Nanobody mutations at a mixed apolar and acidic site on a HigA antidote protein

This site on a bacterial HigA-family addiction module antidote protein posed a problem of mixed chemistry. Its helices placed apolar side chains beside glutamates, while the adjoining N-terminal loop presented basic residues and exposed backbone. Covering such a surface means burying its greasy parts without stranding polar groups away from water or a bonding partner.

The target sequence was: MVKNGMRPVHPGEILLEEFMKASAPPINANTLAKALEVPANRITAIIKGQRGITGDTAVRLAAFFNTTAEFWMNLQNAYDLCLAQRALPEKIRKHIEEKRGLLVSA

The starting nanobody was: EVQLVESGGGLVQPGRSLTLSCAASGFTIEDYFAGWYRQAPGKQRELVAAIYALAIYPADSVKGRFTISRDNAKNSIYLQMNSLRPEDTALYYCAAKDYRSRDNPRYWGQGTQVTVSS

A model of the two together, with the target as the first chain:
């Protein structure tokens, strides 16, 4: 999904742009939160990129938008991996590889 | 130049199948949120199916009948449409958006007509 040098894409942006805004009529965060039976701040934090999509949220979104729950978890996984790969310094990655060589070559 | 070119539309009888194709040029479709949309006369355009990384979404109205796929080697997406019904009659568009940049527009193809009629 995301390559080095590209910004990470939070699943909340997809939720907002492709599902909430694209609905007829558009669905705001308050309305969606009531429909999902969750607090409104959970939805606002997700669409602002401040909170990830958990399994609980994924199942609720899947029921409401008639997606799979896996759709949302796959988006979250891609985001999490993008962040982790960007954050891991090359020096540390090489140190980890060196320790594996010392520990598993026996 | 960015282009999306749809093909595969036509006039078919109910219960039949069609495969729509969308060839992308000027960008790598794999990196984009890519999807099929349709617009029937007098109705709003609606998302039918989308693919983004490994995530695949069919719309509720077509779940179980339509399947989106992506062939990265051909830089293309496809919509396999089975068990077609008259209500599937619409102009079908391919569209793609690169969410990795905040300012990227959504690109649209010209559309391909699907008409399901006896």
């Amino acid at each position: 999904m995301v390559k080095n040098g590209m910004r990470p894409v939070h699943p909340g942006e997809i939720l907002l742009e492709e599902f909430m805004k694209a609905s007829a009529p558009p669905i705001n965060a308050n309305t969606l939160a009531k429909a999902l039976e969750v607090p409104a701040n959970r939805i606002t934090a997700i669409i602002k990129g401040q909170r990830g999509i958990t399994g609980d949220t994924a199942v609720r979104l899947a029921a409401f938008f008639n997606t799979t729950a896996e759709f949302w978890m796959n988006l979250q996984n891609a985001y999490d991996l993008c962040l982790a790969q960007r954050a891991l310094p090359e020096k540390i990655r090489k140190h980890i590889e060196e320790k594996r060589g010392l520990l598993v070559s026996a | 130049e960015v282009q999306l070119v749809e093909s595969g539309g036509g006039l078919v009888q109910p219960g039949r199948s069609l495969t729509l194709s969308c060839a992308a040029s000027g960008f790598t479709i794999e990196d984009y949120f890519a999807g099929w949309y349709r617009q029937a006369p007098g109705k709003q355009r609606e998302l039918v199916a989308a693919i983004y990384a490994l995530a695949i979404y069919p719309a509720d109205s077509v779940k179980g009948r339509f399947t989106i796929s992506r062939d990265n080697a051909k830089n293309s997406i496809y919509l396999q449409m089975n068990s077609l019904r008259p209500e599937d009659t619409a102009l079908y568009y391919c569209a793609a958006k690169d969410y990795r940049s905040r300012d990227n527009p959504r690109y649209w193809g010209q559309g391909t007509q699907v008409t399901v009629s006896s």

All structures and outcomes here were computational predictions, with nothing measured in a lab. Residues are numbered sequentially along each chain, not by an antibody scheme. Each trial was compared with the parent sequence, meaning the best design up to that point.

At the start, binder F33, Y52, A55 and Y57 covered an apolar patch that included target V9, I14, F19, F71 and L75. Binder Y99 spanned the target's N-terminal loop and the neighbouring helix, and binder Y37, Y99 and R106 gave target E18 polar partners.

Trial 1 combined D31T in CDR1 with R100I in CDR3. Binder D31 had formed a salt bridge with target K3, while R100 lay against target M6 and made a backbone hydrogen bond to target R7. The variant ranked far lower and could not be placed reliably on the target. Losing the ion pair or putting a branched side chain beside the loop may have been responsible.

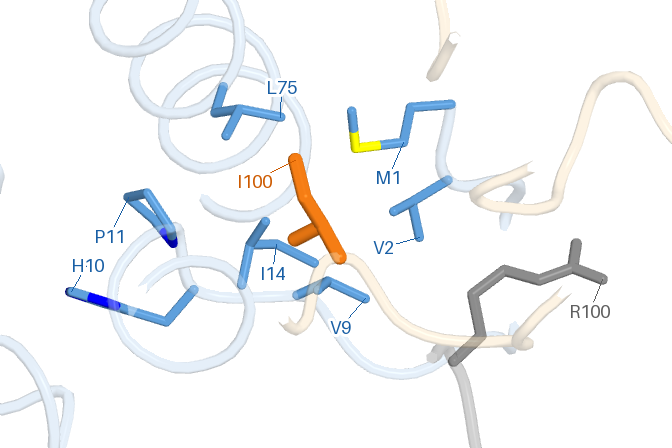
R100I overlaid on the parent's pose near target M1, V2 and V9, with the old side chain gray, the new one orange and target residues blue. Throughout, dashed lines are the polar contacts of just the one model drawn; the description keeps to bonds found in a majority of the models.

Trial 2 made Y32L alone, at a CDR1 position with no lasting target contact. Predicted affinity fell, and the binding pose became uncertain. Direct contacts did not explain the result.

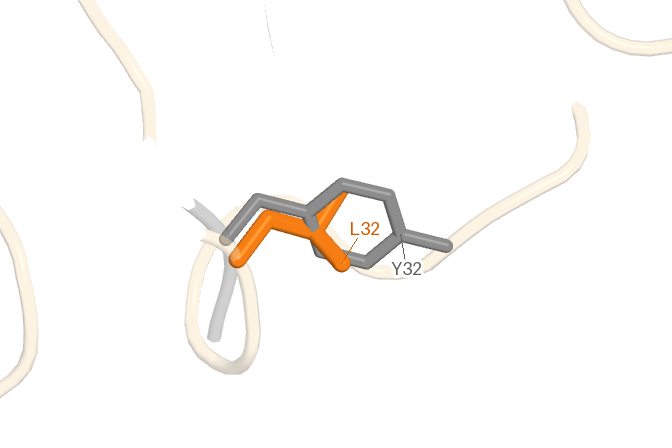
Y32L, with no target residue near enough to be drawn.

Trial 3 paired Y99K with R100E. Binder Y99 had rested against target V9, E13, I14, E17 and E18, hydrogen bonding to E18 and, through its backbone, to R7. Binder R100 had contacted target M6 and R7. The pair ranked far below the parent sequence, with no dependable pose. Lysine probably could not replace the ring's broad packing, although the charge reversal next door may also have mattered.

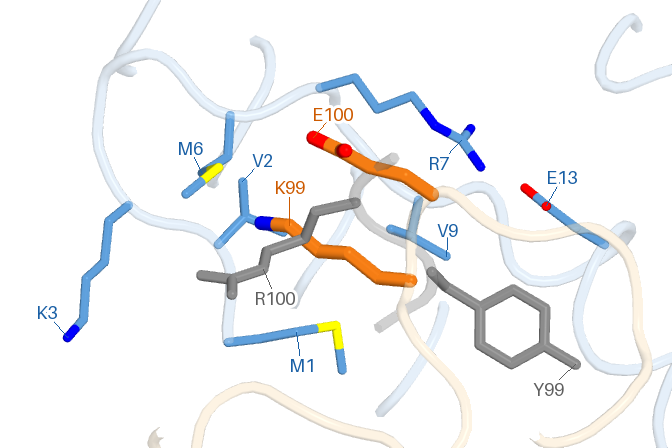
Y99K and R100E overlaid on the parent's pose near target M6, R7, V9 and E13.

Trial 4 introduced T28I and R100G. Binder T28 in CDR1 had no regular partner, whereas R100 ran along target M6 and R7. Predicted affinity rose, and both mutations were kept. I28 grazed target K3, and G100 lightly touched target M6, R7 and V9. Elsewhere, binder A55 gained packing with target N74, binder K97 a salt bridge with target E17, and binder N104 a hydrogen bond to target R7. Glycine may have let CDR3 settle more comfortably, but its effect was not separated from that of T28I.

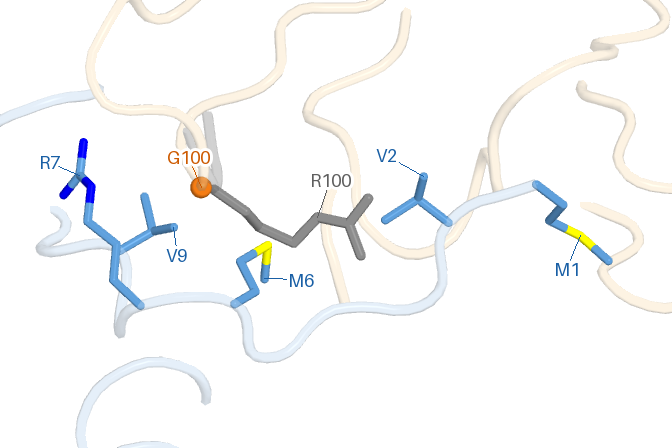
R100G beside target M6, R7 and V9.

Trial 5 tested Y52R in CDR2, where the tyrosine had leaned on target V9 and L75. Predicted affinity fell sharply. No clear pose emerged, possibly because this version of the binder could not accommodate a charge next to those apolar residues.

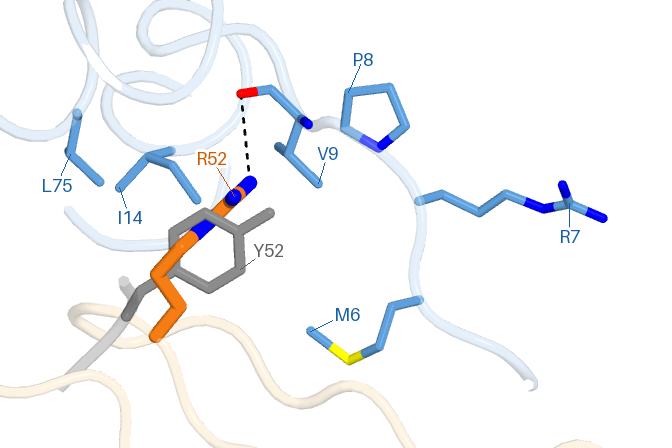
Y52R near target V9, I14 and L75.

Trial 6 brought together F33W in CDR1 and P58Y in CDR2. Binder F33 had covered target I14 and E18, while P58 made no consistent contact. This design ranked higher and became the parent sequence. W33 kept both contacts, reached target F71 and hydrogen bonded to target E18. Y58 only brushed target N66, and a hydrogen bond from binder N104 to target E13 was lost. Tryptophan plausibly suited this boundary by offering both a wider apolar face and an NH donor, though replacing the proline could also have helped.

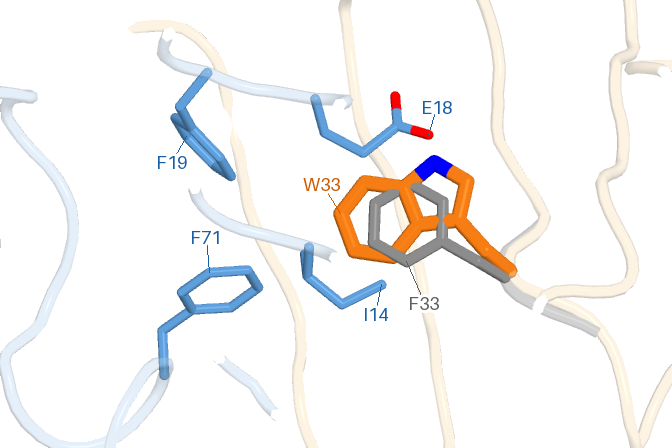
F33W among target I14, E18, F19 and F71.

Trial 7 made W33L, D98E and N104W. Binder W33 had engaged target I14, E18 and F71, while D98 and N104 in CDR3 had no stable partners. The variant ranked much lower, and its placement was unresolved. Leucine lacks the indole's reach and donor, a likely cost, but the larger CDR3 side chains may have disturbed their loop too.

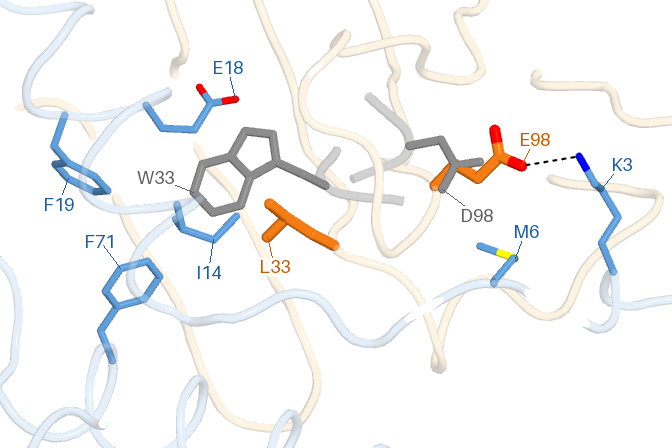
W33L and D98E with target K3, M6, I14, E18 and F71.

Trial 8 removed two CDR2 hydroxyls through Y57F and Y58F. Binder Y57 had sat against target F19, T67 and F71, and Y58 had skimmed target N66. Predicted affinity fell steeply, leaving no trustworthy pose. Neither hydroxyl had shown a hydrogen bond to the target, so the contacts did not account for so large a loss.

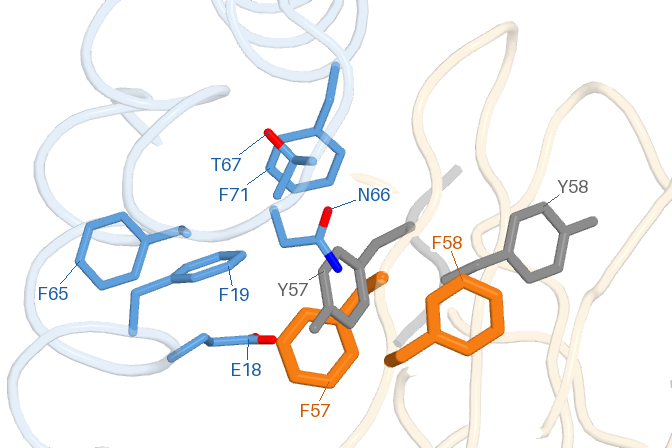
Y57F and Y58F near target F19, N66, T67 and F71.

Trial 9 changed CDR2 with Y52D, I56F and Y57P. The old Y52 had contacted target V9 and L75, I56 had just reached target F71, and Y57 had met target F19, T67 and F71. The result ranked far lower and lacked a reliable pose. A carboxylate facing apolar surface and a proline constraining the backbone were both plausible causes.

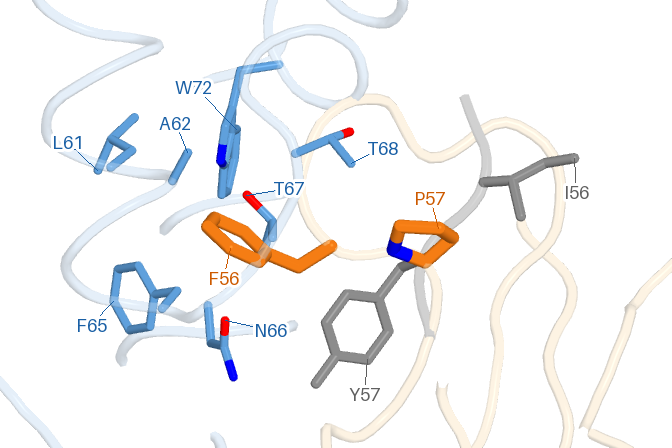
I56F and Y57P overlaid on the parent's pose near target F65, N66 and T67.

Trial 10 combined D31F, Y57I and Y99I. Binder D31 by then lay against target M6, Y57 against target F19, T67 and F71, and Y99 across the target surface from R7 to E18. Predicted affinity was essentially unchanged, and the parent sequence stayed. In a shifted pose, F31 still met target M6, I57 kept only target F71, and I99 retained target V9, I14 and the backbone bond to R7.

Binder W33 exchanged target I14 for L75, while binder Y52 and A55 lost target V9 and N74, respectively. Target E18 gained a salt bridge from binder K97 and a backbone hydrogen bond from binder G100. These new interactions may have offset the packing lost with the tyrosines.

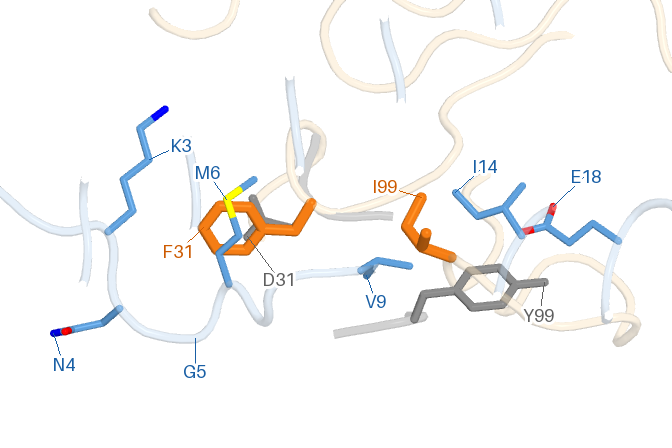
Y99I and D31F with target M6, V9, I14 and E18.

Trial 11 joined Y52M to Y99K. Binder Y52 had touched target V9 and L75, and Y99 had covered the region around target I14 while bonding to R7 and E18. The design ranked far lower, with no settled pose. As in trial 3, nearby target glutamates seemed insufficient to make lysine a good substitute, though again a second mutation clouded the cause.

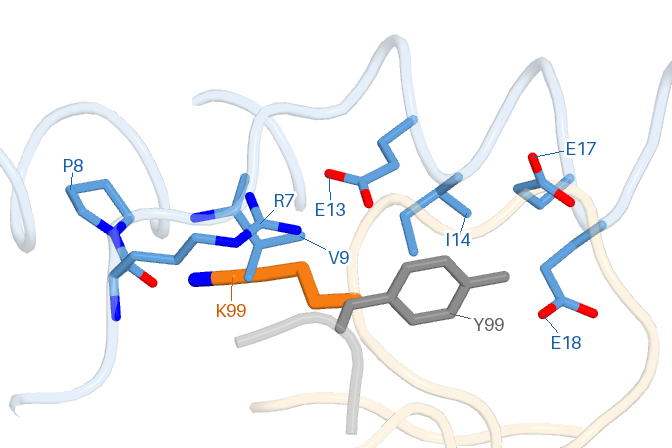
Y99K overlaid on the parent's pose beside target V9, E13, I14, E17 and E18.

Trial 12 made W33L and G100Q. Binder W33 had contacted target I14, E18 and F71, and G100 had lightly met target M6, R7 and V9. A large fall in predicted affinity followed. L33 held only target I14, while Q100 packed against target M6 and hydrogen bonded to the R7 backbone. Binder Y52 gained target I14, and binder K97 formed a salt bridge with target E18. These additions apparently could not make up for losing the indole, the glycine's flexibility, or both.

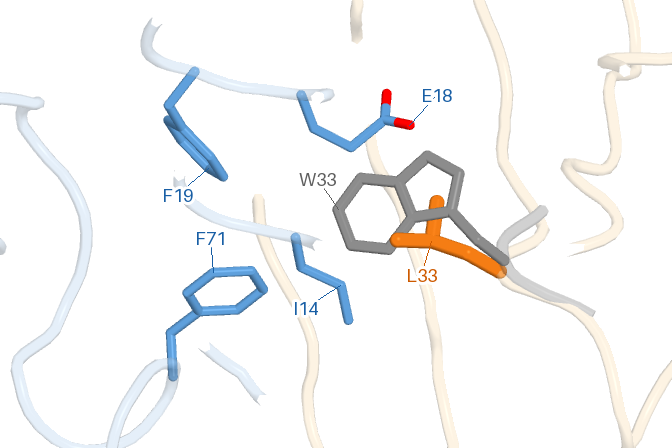
W33L among target I14, E18, F19 and F71.

Trial 13 tested L54R alone in CDR2. The leucine had rested on target N74 and bonded to it through its backbone. The mutant ranked much lower and had no well-defined pose. Trading compact apolar packing for a long, charged side chain may have been costly in this background.

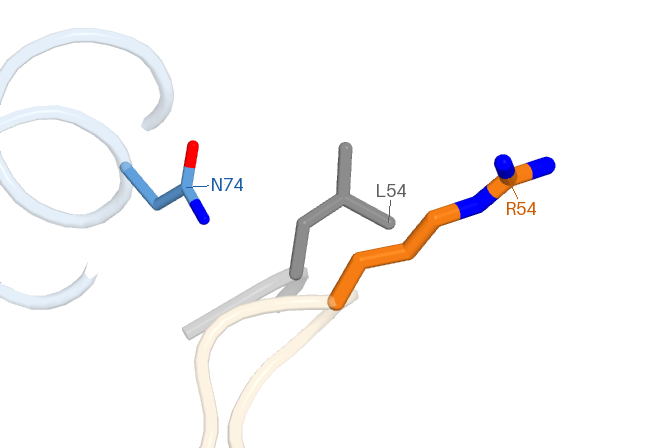
L54R overlaid on the parent's pose next to target N74.

Trial 14 returned to Y32L, with binder Y32 still lacking a persistent contact. This time predicted affinity rose, and the mutation was carried forward. L32 only grazed target N4, but binder I28 gained a backbone hydrogen bond to that residue, and binder D98 packed against it and bonded to the backbone of target G5. The benefit was probably indirect, through a closer fit to the N-terminal loop. The contrast with trial 2 suggested that it depended on mutations acquired in between.

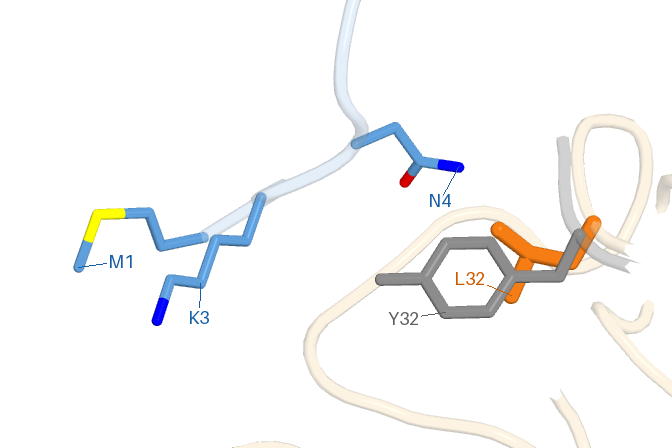
Y32L near target M1, K3 and N4.

Trial 15 paired Y57H with D98E. Binder Y57 had contacted target F19, T67 and F71, and D98 had engaged target N4 and G5. The variant ranked far below the parent sequence. H57 kept the same partners, but E98 lost its hold, and backbone hydrogen bonds from binder Y99 to target R7 and binder G100 to target M6 disappeared. Binder K97 gained a salt bridge with target E18, and binder N104 a hydrogen bond to target E13. Glutamate's extra methylene may have pushed CDR3 out of register, although a cost from histidine could not be excluded.

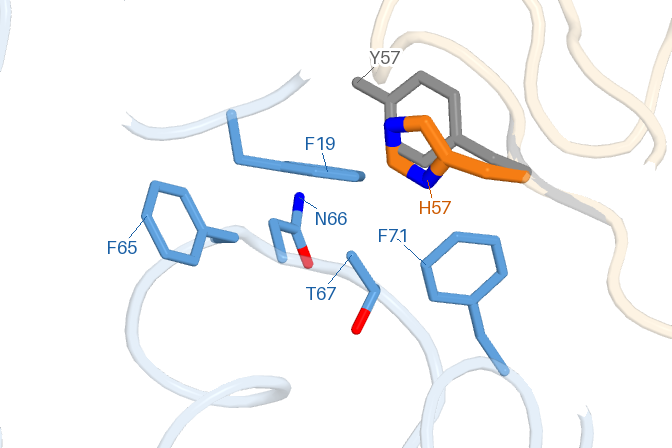
Y57H beside target F19, T67 and F71.

Trial 16 combined Y52R, L54R and P105K. Binder Y52 had been touching target L75, L54 had packing and a backbone bond with target N74, and P105 in CDR3 had no regular contact. The combination ranked higher and was kept. R52 lay against target V9 and L75, R54 preserved both interactions with target N74, and K105 found no stable partner. Arginine can pack through its aliphatic stem, yet each arginine alone had ranked far lower in an earlier parent sequence. The contacts did not explain the reversal, which could have involved their pairing, P105K or the changed background.

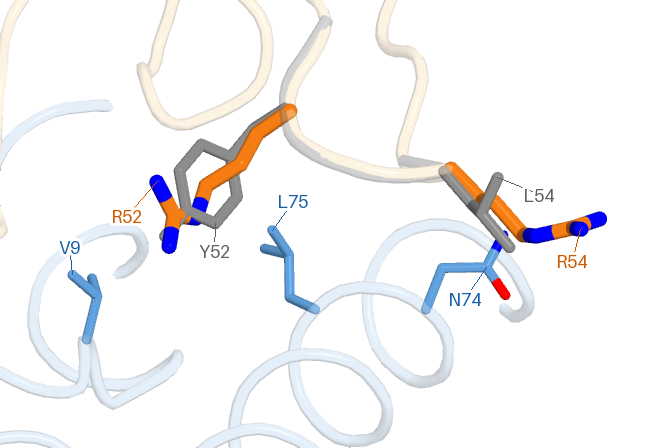
Y52R and L54R with target V9, N74 and L75.

The best design overall came from trial 16 and carried T28I, Y32L, F33W, Y52R, L54R, P58Y, R100G and P105K. It ranked far higher than the start, with a confidently predicted interface.

Its sequence was: EVQLVESGGGLVQPGRSLTLSCAASGFIIEDLWAGWYRQAPGKQRELVAAIRARAIYYADSVKGRFTISRDNAKNSIYLQMNSLRPEDTALYYCAAKDYGSRDNKRYWGQGTQVTVSS

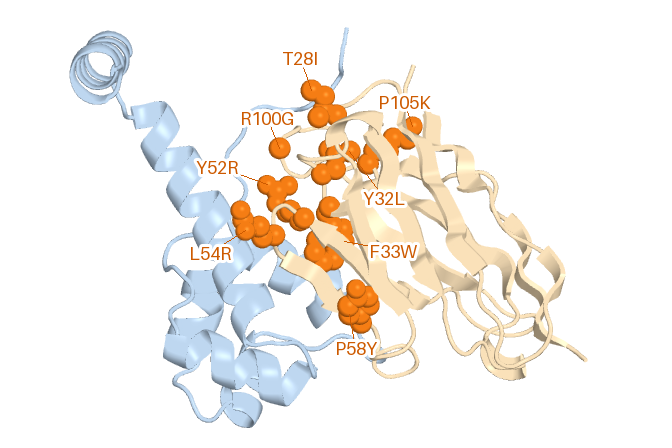
The whole final complex, with the target pale blue, the binder pale orange and side chains that differ from the start as orange spheres.

The predictions favored a binder that covered the apolar helical surface while supplying polar partners to target E18. Binder W33 and Y99 did both, using aromatic rings bearing hydrogen bond donors, and binder R106 added a salt bridge. In CDR2, small A55 and aromatic Y57 shared target F71, while positions 52 and 54 offered hydrocarbon surface to target V9, L75 and N74. Polar framework residues D60 and K63 bonded to target N66. Along the target's N-terminal loop, the favored arrangement relied on hydrogen bonds involving backbone, made by binder I28, short acidic D98, Y99 and flexible G100, with L32 nearby.

The predictions disfavored variants carrying leucine at binder position 33, lysine at 99 or glutamate at 98, as well as phenylalanine, histidine or proline at 57, although each was tested only alongside other mutations. Isoleucines at 57 and 99 were tolerated together with D31F in a shifted pose, without a gain. Leucine at 32 and the arginines at 52 and 54 were favored only in particular sequence contexts, so they would need reassessing in any other binder.